# Mutating a nanobody against a Dysgonomonas DUF4468 protein

The target is a DUF4468 domain-containing protein from Dysgonomonas, possibly just one domain of it. Its site combines helices, a strand and loops, with both hydrophobic and charged side chains.

Target sequence: MKKLTILILLVTASIASKSQSDLPYKALSAFSNDTTAFLRYNFKTRADCYKGKKVADVLKDLQLTPKMFISEPSTRVNKYAGICIYVSNTTMLDILQYPGRKTQSIYIYWPDLMDDTEKTKLRRTYDNGGAWIQQYYDFFKNMIVGEVKY

Starting nanobody (VHH): QVQLVESGGGLVQAGGSLRLSCAASRRTFNGLIMAWFRQAPGKEREFVAKIMLLSGSTTYGDSVKGRFTISRDKGKNTVYLQMDSLKPEDTAVYYCAAGLDRTGSVSEDYFTYWGQGTQVTVSS

Predicted starting complex, target first:
Amino acid sequence: MKKLTILILLVTASIASKSQSDLPYKALSAFSNDTTAFLRYNFKTRADCYKGKKVADVLKDLQLTPKMFISEPSTRVNKYAGICIYVSNTTMLDILQYPGRKTQSIYIYWPDLMDDTEKTKLRRTYDNGGAWIQQYYDFFKNMIVGEVKY
Amino acid sequence: QVQLVESGGGLVQAGGSLRLSCAASRRTFNGLIMAWFRQAPGKEREFVAKIMLLSGSTTYGDSVKGRFTISRDKGKNTVYLQMDSLKPEDTAVYYCAAGLDRTGSVSEDYFTYWGQGTQVTVSS
Repeated sequence: MKKLTILILLVTASIASKSQSDLPYKALSAFSNDTTAFLRYNFKTRADCYKGKKVADVLKDLQLTPKMFISEPSTRVNKYAGICIYVSNTTMLDILQYPGRKTQSIYIYWPDLMDDTEKTKLRRTYDNGGAWIQQYYDFFKNMIVGEVKY
Repeated sequence: QVQLVESGGGLVQAGGSLRLSCAASRRTFNGLIMAWFRQAPGKEREFVAKIMLLSGSTTYGDSVKGRFTISRDKGKNTVYLQMDSLKPEDTAVYYCAAGLDRTGSVSEDYFTYWGQGTQVTVSS
């Protein structure tokens, strides 16, 4: 009785722990190449699927080429909250010219504020004008995701 | 290959004004912060002013607060430093700097690109 009850509870707990955030990934083609619908479903509606995952798991699903990132600030001087990854050829002039326009970007926030020393050093190492490069992917890929936002 | 070019330095009498300009060499420069630093002979380089480009938020060093104004031309990658009520202690080489990330810090470490500097001399 108790052993069977424990087994049933372990099985049901395993089934119940199959996350309520386990919405299926949908490729861009499932949205007829509607980039906004693709981003909204996967990185807003489905965003909870990435909690506790790696940045690499988010970027694997992105299907759109990262063009640049910016840091998400915090109130702590040497800390940052996450990154915003832009997937369109958005320049600073474009952002300033159209300040209310939704850009094609996703936000990745850390579980806790992170020290920005090594990221800042990485920025100084490459004269790329802020363009996304493999070295940025390699730097972020294993970082733990707290939250994804669209 | 981003280069920052300062201009507008020169000799001015105490109480006078100067306007410094800093232009980025590339139209697609994606700087998120721009700042001015200065270095007087025999002294360490010190923070003067910073502007965060998305918010327009500005920060000033204590010695220049109320006298200096940092601004940006929205249509260009150009930053200005309006310097009013100049004092002999404002004599320095003024450097434009730019960073690719938003930060609350005024540390030089957050600024990836630097100009060669422009001399400002304030005579008594």

Numbering is sequential along each chain, rather than by an antibody scheme. All structures and effects here are computed predictions, plausible but untested by experiment. Each round mutates the binder and is compared with the best design so far.

## Round 1: S105F

S105F, in CDR3, is predicted to be deleterious. The serine only grazes target V77, and with phenylalanine the binder has no reliable pose. A large ring may be hard to accommodate here.

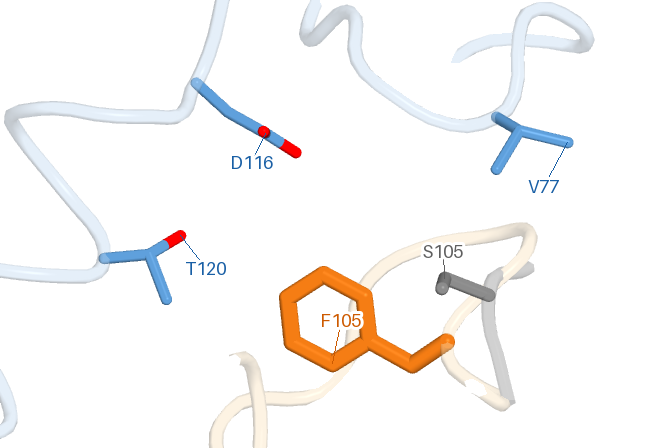
S105F overlaid on the earlier pose near target V77, D116 and T120, with the old side chain gray, the new one orange and target residues blue. Throughout, dashed lines are the polar contacts of just the one model drawn; a bond that most other predictions lack is treated as absent in the text.

## Round 2: S105H

The prediction for S105H is deleterious too. Replacing the serine beside target V77 again leaves the complex uncertain. Since polar and nonpolar rings both fare poorly, size is the likelier problem.

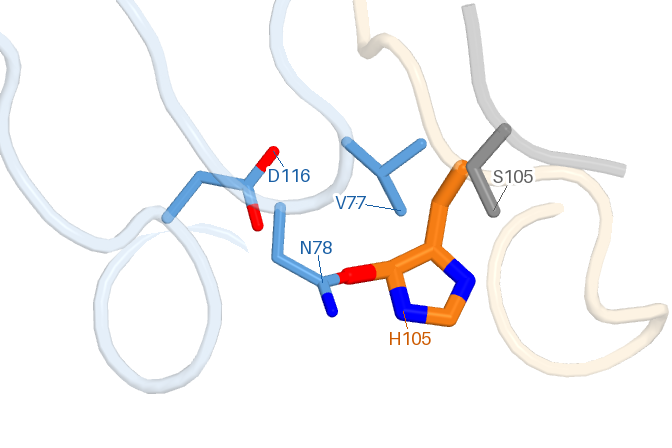
S105H with target V77, N78 and D116.

## Round 3: D101A

D101A, in CDR3, comes out as deleterious. The aspartate packs against target S71, hydrogen-bonds to its side chain and backbone, and forms salt bridges with K119 and R123. Alanine cannot supply those polar interactions, which probably explains why no convincing pose emerges.

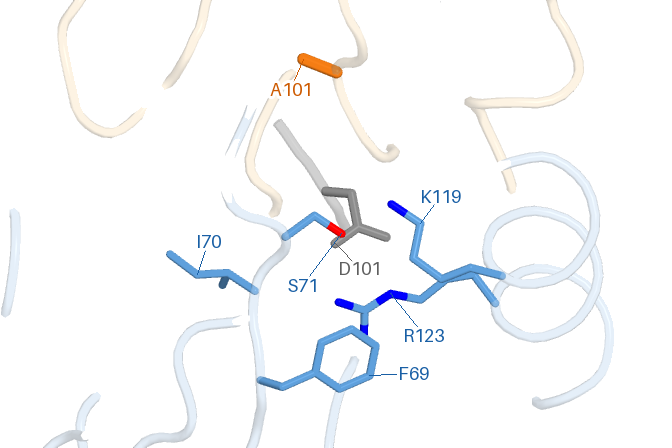
D101A overlaid on the earlier pose, with target F69, I70, S71, K119 and R123.

## Round 4: D109E

D109E, in CDR3, is predicted to be neutral, so D109 stays. Both residues make a backbone hydrogen bond with target R124, and the longer side chain keeps the same charge. Binder R27 gains packing against target L93, without a clear benefit.

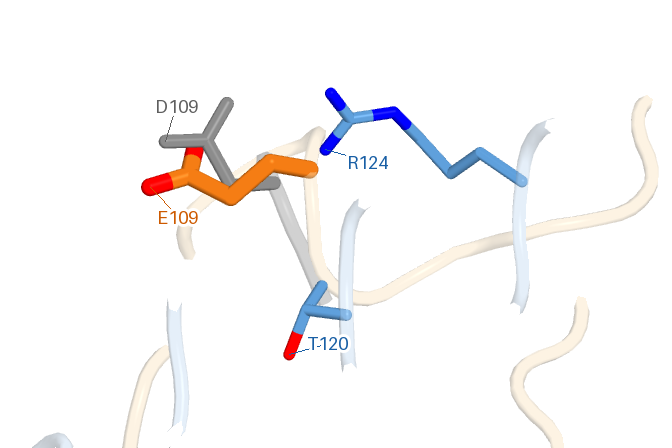
D109E with target T120 and R124.

## Round 5: T112V

For T112V, in CDR3, the predicted effect is deleterious. Threonine only brushes target R123 and R124, yet the similarly shaped valine leaves the binder's placement unresolved. Such faint contacts don't explain this, though the hydroxyl might support the loop.

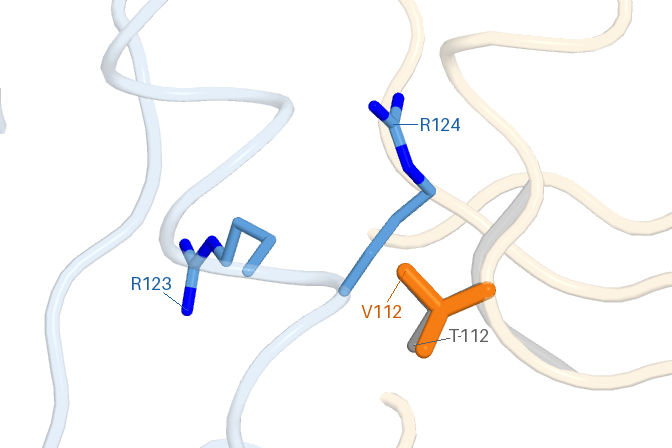
T112V overlaid on the earlier pose, with target R123 and R124.

## Round 6: L54K

L54K, in CDR2, is predicted to be deleterious. Leucine rests against target M92, whereas the lysine variant has no dependable pose. A charge is probably a poor partner for this nonpolar surface.

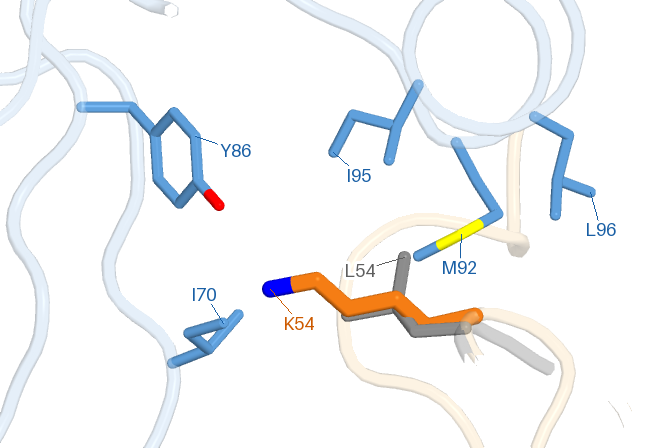
L54K overlaid on the earlier pose, with target I70, Y86, M92, I95 and L96.

## Round 7: L54E

L54E also has a deleterious predicted effect. Swapping the leucine on target M92 for an acid again gives an uncertain complex. With both charges disfavored, this position seems to need hydrophobic packing.

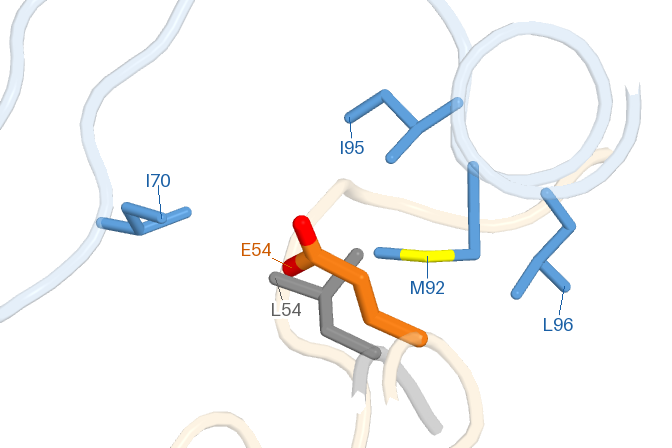
L54E overlaid on the earlier pose, with target I70, M92, I95 and L96.

## Round 8: N30F

In CDR1, N30F is predicted to be deleterious. Asparagine packs against target M68 and hydrogen-bonds to the M92 backbone. The phenylalanine variant cannot be placed reliably, perhaps because the ring crowds the helix carrying M92.

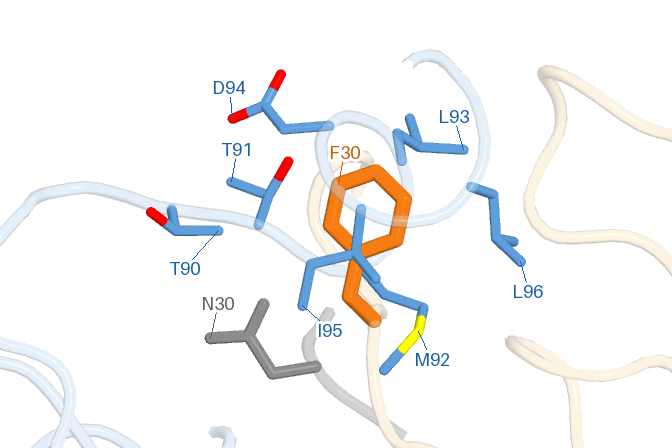
N30F overlaid on the earlier pose, with target residues T90 through L96.

## Round 9: G31R

G31R, also in CDR1, comes out as deleterious. Glycine makes only glancing contact with target M92, and arginine yields no trustworthy pose. The added bulk, the charge or the loss of glycine's backbone freedom could each be responsible.

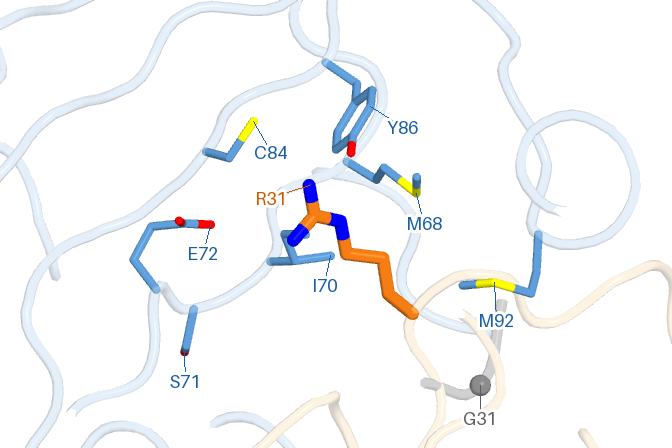
G31R overlaid on the earlier pose, with target M68, I70, S71, E72, C84, Y86 and M92.

## Round 10: Y113K

A deleterious effect is predicted for Y113K, in CDR3. Tyrosine hydrogen-bonds to the backbone of target G129, while with lysine the binding arrangement is unclear. Lysine can donate hydrogen bonds too, so the rigid ring may matter for positioning.

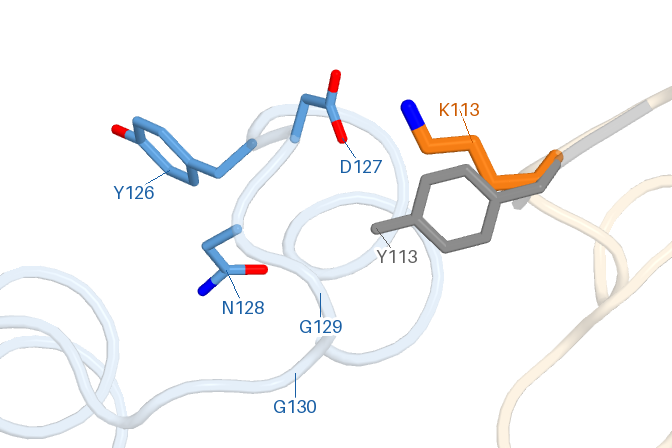
Y113K overlaid on the earlier pose, with target residues Y126 through G130.

## Round 11: Y110T

Y110T, in CDR3, is predicted to be deleterious. Tyrosine hydrogen-bonds to target D116 and lies against D116 and T120. The threonine variant has no well-defined pose; it keeps a hydroxyl but probably lacks the reach and packing surface.

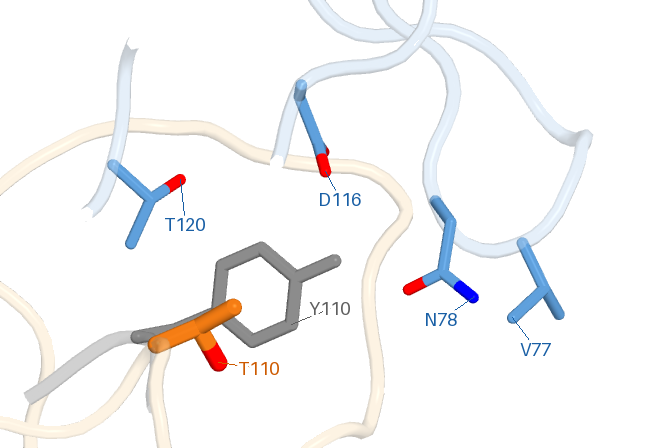
Y110T with target V77, N78, D116 and T120.

## Round 12: R27Y

The prediction for R27Y, in CDR1, is deleterious. Arginine hardly meets target L93, yet tyrosine leaves the pose in doubt. The contacts offer no clear explanation.

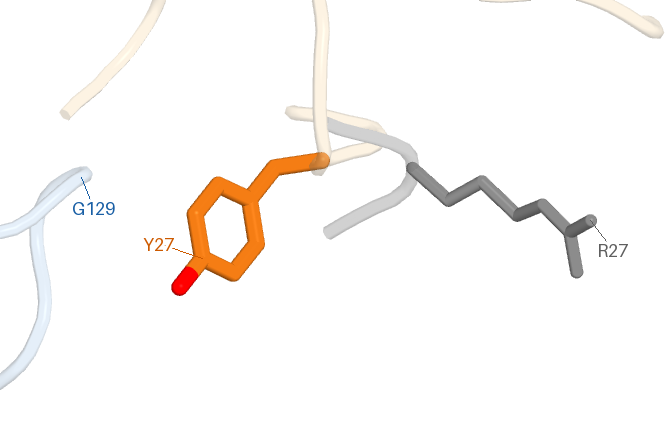
R27Y overlaid on the earlier pose, with target G129.

## Round 13: G104I

G104I, in CDR3, is predicted to be beneficial and is carried forward. Glycine has no lasting target contact, whereas isoleucine packs against the loop residues T75, R76 and V77. Its branched hydrocarbon probably covers surface that was going unused. Elsewhere, binder Q1 gains a hydrogen bond to target D127, and binder N30 now packs against M92.

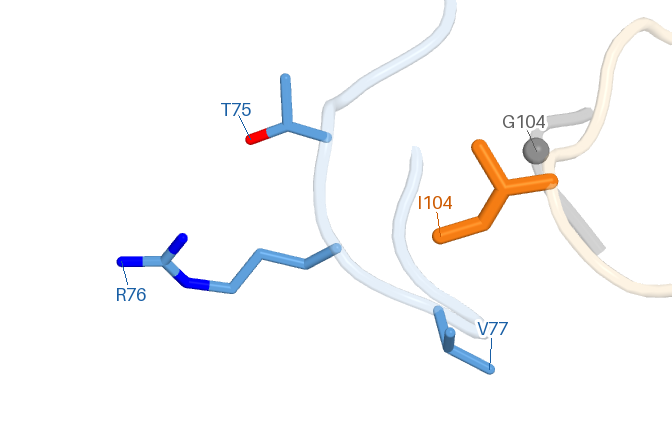
G104I with target T75, R76 and V77.

## Round 14: L100I

L100I, in CDR3, has a beneficial predicted effect and joins G104I in the best design so far. Leucine packs against target R123, G129 and G130, but isoleucine keeps only R123, and binder Q1 loses its contact with target D127. These losses don't explain the gain. Branching closer to the backbone might help shape the loop.

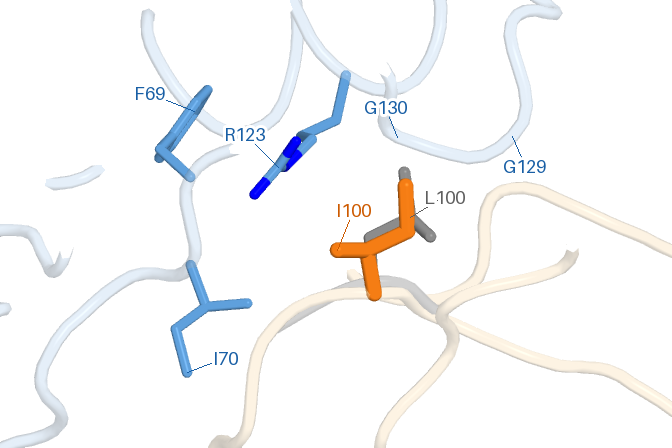
L100I with target F69, I70, R123, G129 and G130.

## Round 15: N30A

N30A, in CDR1, is predicted to be beneficial and is kept. At this stage asparagine packs against target M68 and M92 and hydrogen-bonds to the backbones of M92 and G129. Alanine gives up those bonds and nestles against M92, L93 and L96.

Binder L32 also gains packing on target L96, I100 reaches M92, and Y113 adds a hydrogen bond to D127. Taken with N30F, this suggests that a small side chain lets CDR1 settle against the hydrophobic helix.

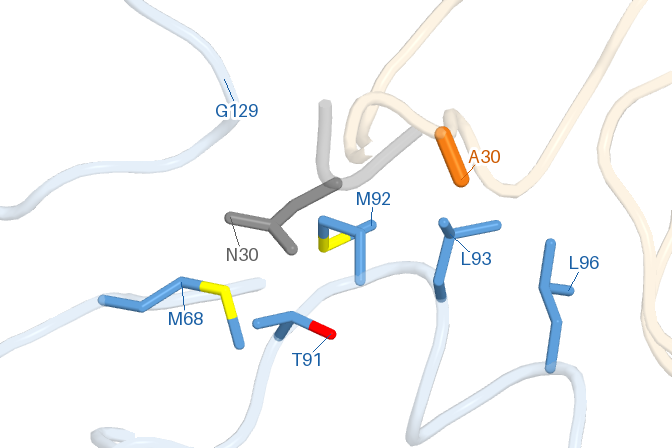
N30A with target M68, T91, M92, L93, L96 and G129.

## What this target wants from a binder

The best design overall combines G104I, L100I and N30A. It is predicted to be far better than the start, with a confidently modelled interface.

Final sequence: QVQLVESGGGLVQAGGSLRLSCAASRRTFAGLIMAWFRQAPGKEREFVAKIMLLSGSTTYGDSVKGRFTISRDKGKNTVYLQMDSLKPEDTAVYYCAAGIDRTISVSEDYFTYWGQGTQVTVSS

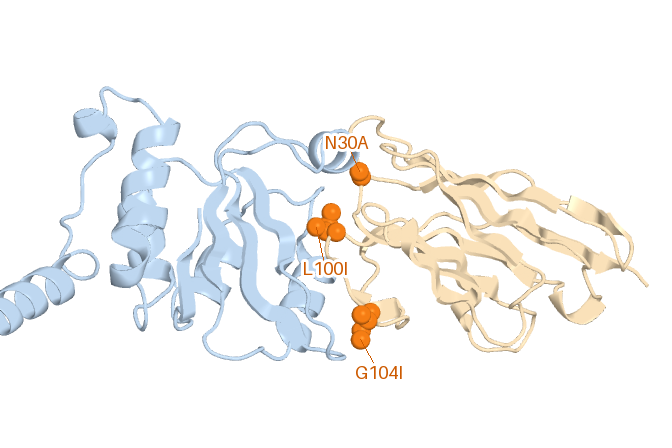
The final complex, with the target pale blue, the binder pale orange and side chains that differ from the start as orange spheres.

The predictions favor nonpolar side chains against target I70 and the helical patch of M92, L93, I95 and L96. The binder supplies a small alanine at 30 and leucines at 32, 53 and 54. In CDR3, isoleucine is favored at 104, against target T75 to V77, and at 100, which in the final design touches M92, R123, G129 and G130.

The predictions also favor keeping the polar anchors: binder D101 for target S71, K119 and R123; Y110 for N78, D116 and T120; and Y113 for D127 and G129. Either acid is tolerated at 109, beside target R124. Binder R102 forms a salt bridge with target E72, although no mutation tests its importance.

They disfavor charge at binder position 54, rings at 105, phenylalanine at 30, and replacing D101 or either anchoring tyrosine as tried here. Lightly contacting positions also call for caution, since R27Y, G31R and T112V are all predicted to be deleterious.